Swapping residues in a minibinder for Xenorhabdus VapA

The target is the putative virulence associated protein VapA from Xenorhabdus.

Target sequence: MIDAINENEIKVQALKVFSKEMQGKLEQNKLDEIYKKFLLGEKGYAYKSRPYITSYVFYTHVELAVSNGFIFIGHGNVVDSPGSGSYWGKLYAKDFDKLRANTDSFWYISDLTSGIFLFFDLNSTLLANFVGFGISSVLSSGTGYGSWSSVH

Starting binder: HLLPKLQKKAIKLLEELLPFMKKKDKKMGKEHIKLMKADPTEKTFSKAYNFVVKFVSKMPAPDDEEDKKMLKLGQKTVITAHKAIQELKKQ

Here is the predicted structure of the unmutated complex.
Amino acid sequence: MIDAINENEIKVQALKVFSKEMQGKLEQNKLDEIYKKFLLGEKGYAYKSRPYITSYVFYTHVELAVSNGFIFIGHGNVVDSPGSGSYWGKLYAKDFDKLRANTDSFWYISDLTSGIFLFFDLNSTLLANFVGFGISSVLSSGTGYGSWSSVH
Amino acid sequence: HLLPKLQKKAIKLLEELLPFMKKKDKKMGKEHIKLMKADPTEKTFSKAYNFVVKFVSKMPAPDDEEDKKMLKLGQKTVITAHKAIQELKKQ
Repeated sequence: MIDAINENEIKVQALKVFSKEMQGKLEQNKLDEIYKKFLLGEKGYAYKSRPYITSYVFYTHVELAVSNGFIFIGHGNVVDSPGSGSYWGKLYAKDFDKLRANTDSFWYISDLTSGIFLFFDLNSTLLANFVGFGISSVLSSGTGYGSWSSVH
Repeated sequence: HLLPKLQKKAIKLLEELLPFMKKKDKKMGKEHIKLMKADPTEKTFSKAYNFVVKFVSKMPAPDDEEDKKMLKLGQKTVITAHKAIQELKKQ
């Protein structure tokens, strides 16, 4: 679905938006660490996953189901037009147990056909990322909070 | 001159998507096409755009070539409709 060149360009554009939004909120060394992990680091294990995003004008609801039976549920303070979207792709994590135990916050960017989700612990350390392709009428980016649970 | 081309293309792409729909969704898709043709405004194109997003979002993982074709056609529809909506906002 997404080729390597297209995916890399999407990731670079996402980081530009992320950096702009995090100006004054994260120290530069932390931003550089996130860039290194997301663009240059080993991806870790790949898990098939499918996020859904819904905008209710004053906040955004995110659900990201993973093929291993876990789901992330999160909410952000993004003001946007009402809409929805879904993507198919891979969640990359070096240690899923650490991810599900330590996730505090996330950042996302959604576009008509692509979406990226970054997951962070309390110290803003990048724990995992999702990159995928799909369809959406939610055209926004922002931060939020959430947690992982078992779907059984 | 760009807007009429975008509107016509978005309608055609939605028409091409209809065969992938079951009876209830196909009826809704035909109604959106009718409204887009009769009243080609930001409102009608936006409603059709959101309908396509909802329809495509119901599909399972695009594992086979037919599902990949449907996803790609839905994406083209949404991209074209979005461009038409942006042009309509300039008026």

Every structure and binding effect described here is a computed prediction, not a measurement.

How does A61G change affinity for the target? In the starting binder, the first reference, A61 lies in a loop and only grazes target W88.

Prediction: It probably raises it. G61 also just grazes that tryptophan, but the backbone of neighboring binder P60 gains a hydrogen bond to it. Glycine's flexibility may let the loop settle into position for that bond. This mutant becomes the reference.

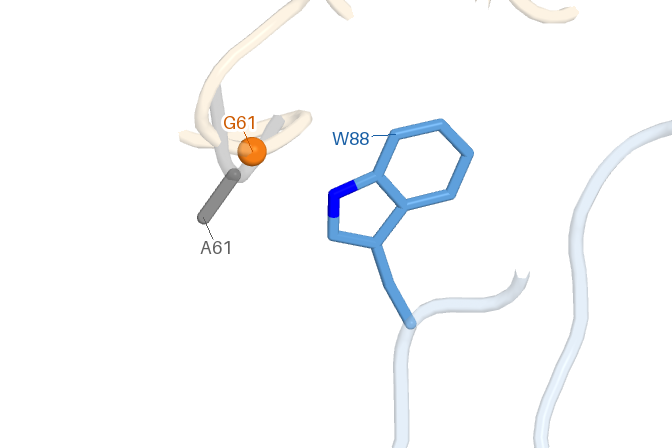
A61G beside target W88, with the old side chain in gray, the new in orange and the target in blue. These views use one predicted model apiece and draw its polar contacts as dashes; the text counts only contacts that most of the models share.

Might the K34A mutant be expected to bind the target differently? Binder K34, in helix 2, has no lasting contact with it.

Prediction: No; binding should be similar, so the reference stands. A34 makes no lasting contact either, which probably explains the indifference. Binder P62 loses its packing on target M1 at no apparent cost.

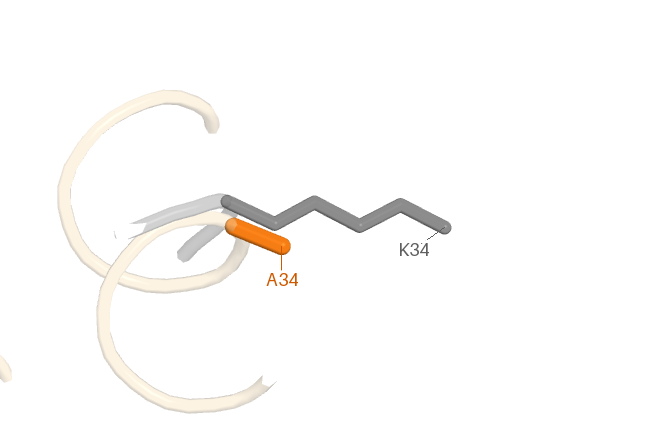
K34A, with no target residue near enough to draw.

What is the call on L71A: keep, cut, or indifferent? Binder L71, in helix 4, rests against target M1 and G134.

Prediction: Cut; modelled binding worsens sharply. The mutant cannot be placed reliably on the target, so its contacts are unknown. Alanine is probably too short to fill the space that leucine occupies.

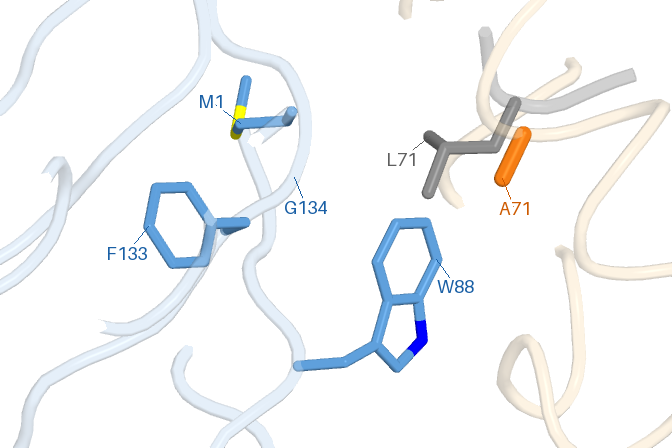
L71A with target M1, W88, F133 and G134.

What would you expect if Q75H were applied to the binder? Q75, in helix 4, lies against target T113 and hydrogen-bonds to the backbone of target G134.

Prediction: Expect much weaker binding. H75 keeps both contacts, while binder M59 gains a backbone hydrogen bond to target W88 and binder K72 meets target M1. However, binder P62, V78 and I79 lose target M1, L112 and T113, respectively. The rigid ring may preserve the local bond at the expense of nonpolar packing farther along helix 4.

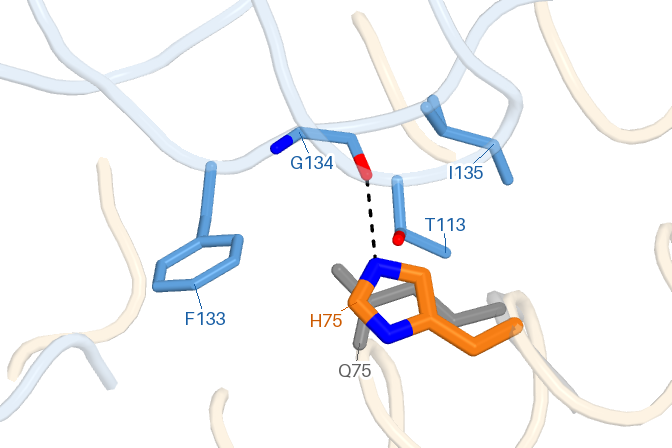
Q75H with target T113, F133, G134 and I135.

Is V53L an upgrade? Binder V53, in helix 3, sits against target I135 and S136.

Prediction: No, it is modelled as a downgrade. L53 keeps those partners and reaches target S137, but binder N50 loses its hydrogen bond to that serine. Binder Y49 and P62 also part from target L112 and M1, respectively. The longer side chain probably crowds a spot that valine already fills.

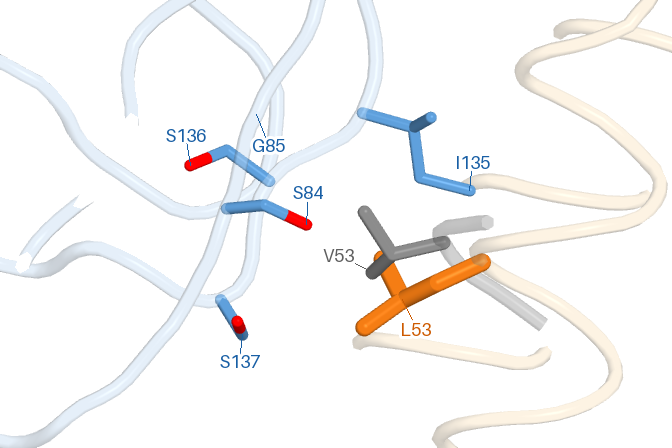
V53L with target S84, G85, I135, S136 and S137.

How does V52F change affinity for the target? Binder V52, in helix 3, only brushes target I135.

Prediction: It probably lowers it greatly. F52 finds no stable partner on the target, binder Y49 leaves target L112, and the backbone bond from binder P60 to target W88 disappears. The bulky ring may disturb the binder's own helix packing, though the contacts do not establish this.

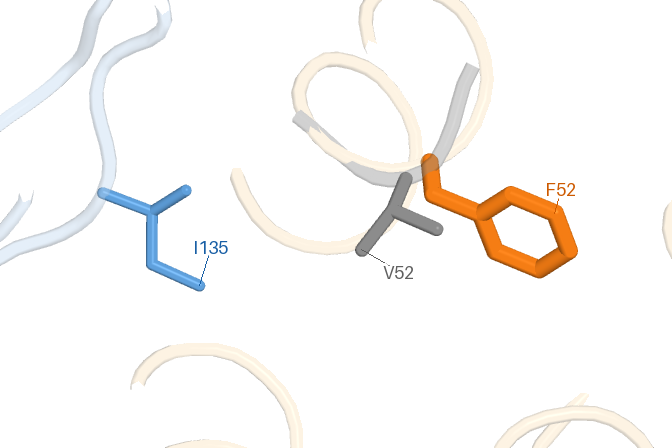
V52F with target I135.

Might the L71F mutant be expected to bind differently? The binder's leucine here contacts target M1 and G134.

Prediction: Yes, far poorer binding is expected. F71 touches target I2, W88 and G134, but binder V78 and I79 both come away from target L112. Making room for the ring may shift helix 4 off that nonpolar patch.

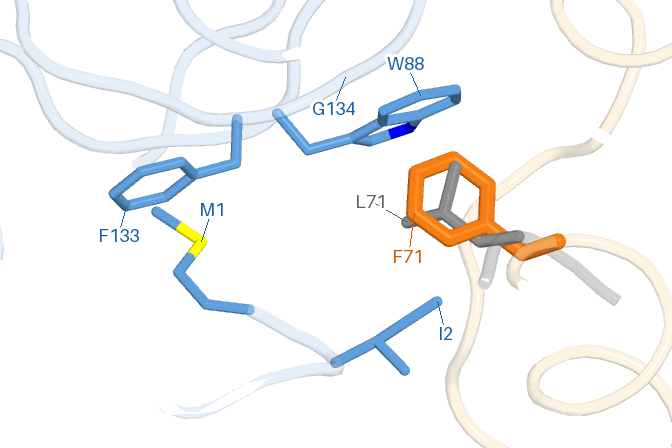
L71F with target M1, I2, W88, F133 and G134.

What is the call on P62V: keep, cut, or indifferent? Binder P62, in the loop, leans on target M1 and W88.

Prediction: Indifferent; computed binding is about flat, and the reference is unchanged. V62 holds only target W88, and binder P60 loses its backbone bond to that residue. Another compact nonpolar side chain seems adequate here, although the contacts do not explain why the lost bond costs so little.

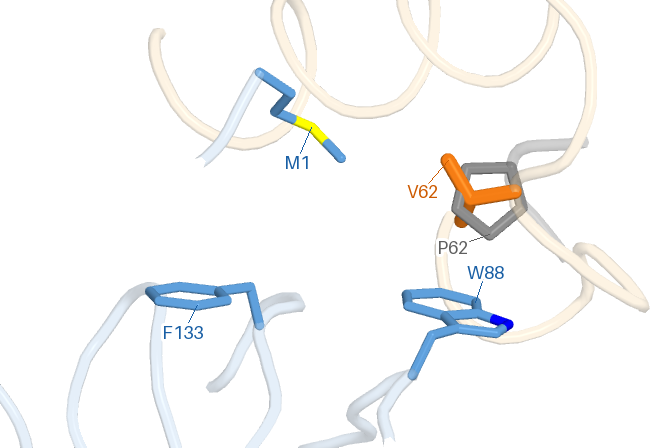
P62V with target M1, W88 and F133.

What would you expect from Q75G? The binder's glutamine meets target T113 and hydrogen-bonds to the backbone of target G134.

Prediction: Expect far weaker binding. G75 merely skims target T113 and I135, and the hydrogen bond is gone. Binder P62 also loses target M1, and binder V78 loses target L112. Glycine has no side chain to bridge the gap and may also loosen the helix.

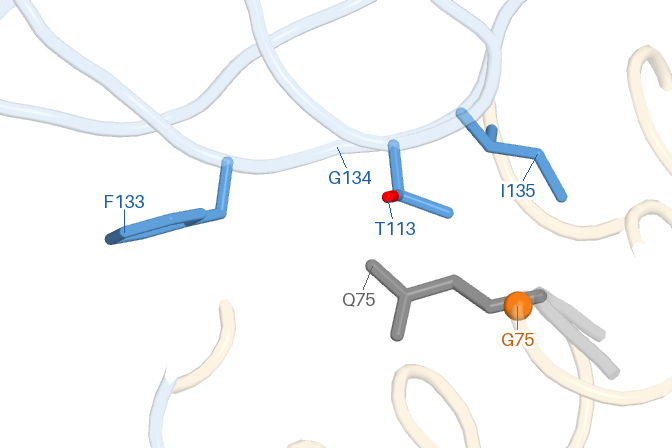
Q75G with target T113, F133, G134 and I135.

Is L71Y an upgrade? In the reference, binder L71 nestles against target M1 and G134.

Prediction: No, a steep downgrade is expected. Y71 trades those partners for target W88, while binder M59 loses its packing on that tryptophan and binder P60 its hydrogen bond. Binder V78 also leaves target L112. The tyrosine seems to compete with the binder's own loop for the same surface.

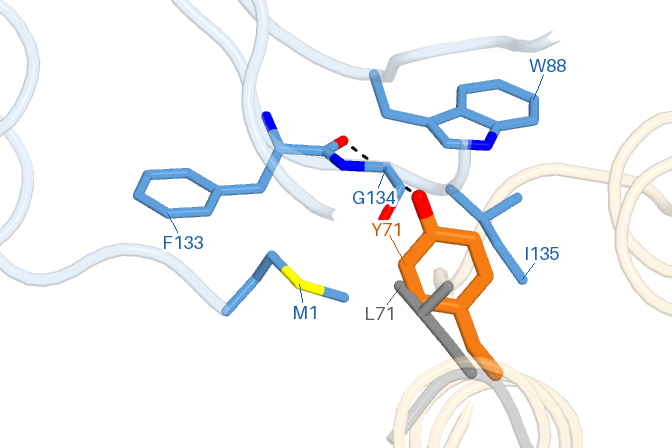
L71Y with target M1, W88, F133, G134 and I135.

How does S57G change affinity for the target? Binder S57, in helix 3, hydrogen-bonds through its backbone to target R50.

Prediction: It probably leaves it about the same, and the reference keeps its serine. G57 makes the same bond. A backbone interaction needs no particular side chain, which likely explains the tolerance.

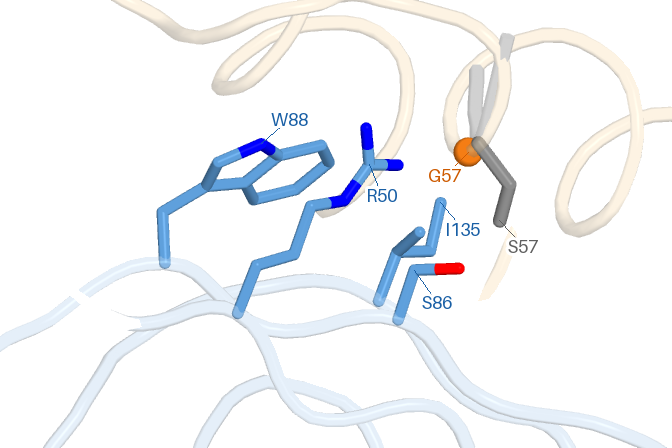
S57G with target R50, S86, W88 and I135.

Might the L71W mutant be expected to bind differently? The swap replaces the binder leucine that touches target M1 and G134.

Prediction: Yes, it should bind much more poorly. W71 contacts target W88, G134 and I135, but binder M59 and P60 lose their hold on target W88, and binder P62 leaves target M1. With alanine and all three aromatic swaps faring badly, this site appears to need a side chain of about leucine's size and shape.

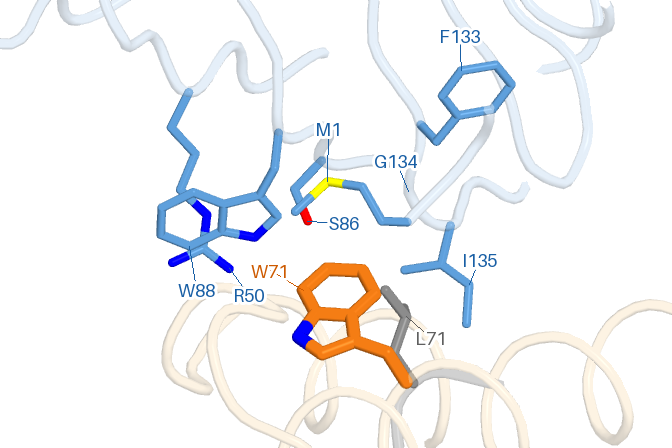
L71W with nearby target residues, including M1, W88, G134 and I135.

What is the call on V56Y: keep, cut, or indifferent? Binder V56, in helix 3, presses on target I135.

Prediction: Cut; modelled binding worsens. Y56 keeps target I135 and adds target W88. Binder L71 and Q75 also reach target I135, and the glutamine gains a hydrogen bond to the backbone of target T113. Yet binder N50 and P60 lose their bonds to target S137 and W88, respectively, and binder Y49 leaves target L112. The large ring probably reseats the binder, giving up more than the new contacts repay.

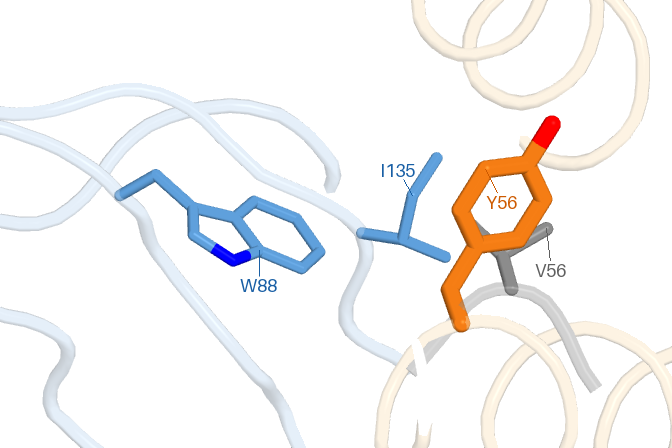
V56Y with target W88 and I135.

What would you expect if Y49M were applied to the binder? Y49, in helix 3, lies across target L112 and S137.

Prediction: Expect stronger binding, probably. M49 touches only target S137, which binder V53 now reaches too, while binder P62 loses target M1. The slimmer, more flexible methionine may let helix 3 sit more snugly against the target's loop. This mutant, which also carries A61G, becomes the reference.

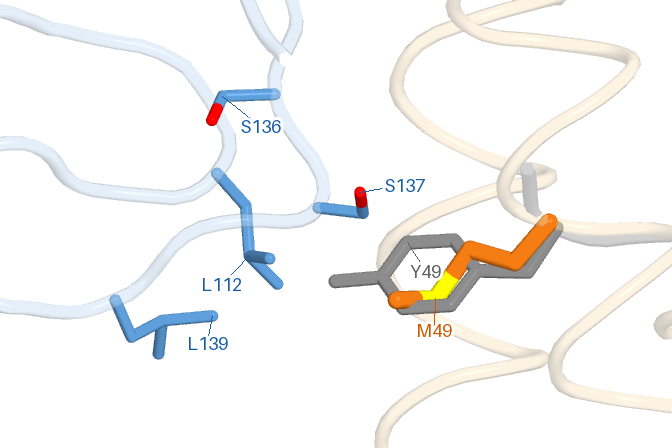
Y49M with target L112, S136, S137 and L139.

Is P60A an upgrade? Binder P60, in the loop, makes a backbone hydrogen bond to target W88.

Prediction: No, it is modelled as more of a sidegrade and is not carried forward. A60 retains the bond, and binder L71 picks up packing on target G134. The proline ring seems unnecessary for presenting this stretch of backbone.

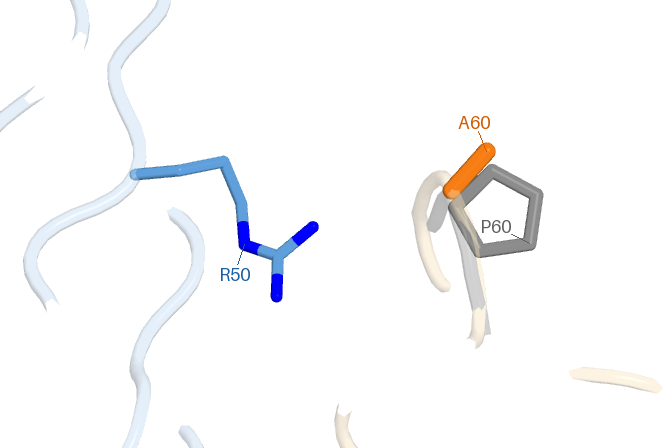
P60A with target R50.

How does Q75Y change affinity for the target? Binder Q75 still touches target T113 and hydrogen-bonds to the backbone of target G134.

Prediction: It probably lowers it greatly. Y75 keeps the bond and contacts target M1, T113 and G134, but binder V78 loses target L112 and binder I79 loses target T113. Every swap tried at this position breaks that V78 contact, suggesting that glutamine's shape lets it bond while leaving helix 4 well seated.

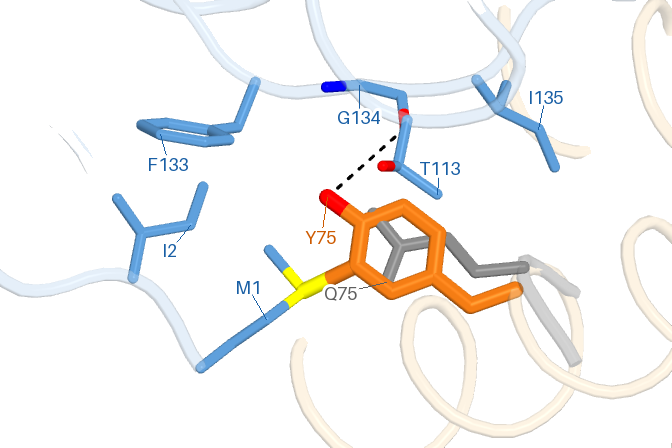
Q75Y with nearby target residues, including M1, T113 and G134.

The best design overall is Y49M/A61G, which is predicted to bind far better than the starting binder.

Final sequence: HLLPKLQKKAIKLLEELLPFMKKKDKKMGKEHIKLMKADPTEKTFSKAMNFVVKFVSKMPGPDDEEDKKMLKLGQKTVITAHKAIQELKKQ

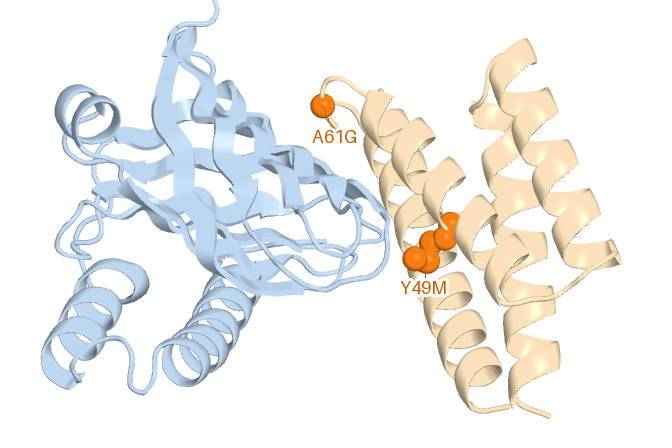
The final complex, with the target in pale blue, the binder in pale orange and the Y49M/A61G swaps as orange spheres.

What does this target want from a binder? Along binder helix 3, the predictions favor modest nonpolar side chains against the target's I135 to S137 loop: methionine over tyrosine at 49 and valines at 53 and 56, with binder N50 hydrogen-bonding to target S137. Farther on, the backbones of binder S57 and M59 bond to target R50, while binder M59, P60 and P62 gather around target W88, apparently helped by glycine at 61.

In binder helix 4, they favor glutamine at 75, reaching the backbone of target G134, with binder V78, I79 and H82 covering target L112 and its surroundings. Leucine is preferred at binder position 71 over every alternative tried, although it is not among the final model's steady contacts.

The binder swaps K34A, S57G, P60A and P62V each make little predicted difference. The predictions argue against extra bulk at binder positions 52, 53 and 56, and against aromatic rings or very small residues at 71 and 75. Larger side chains here often gain contacts of their own while the rest of the interface loses others.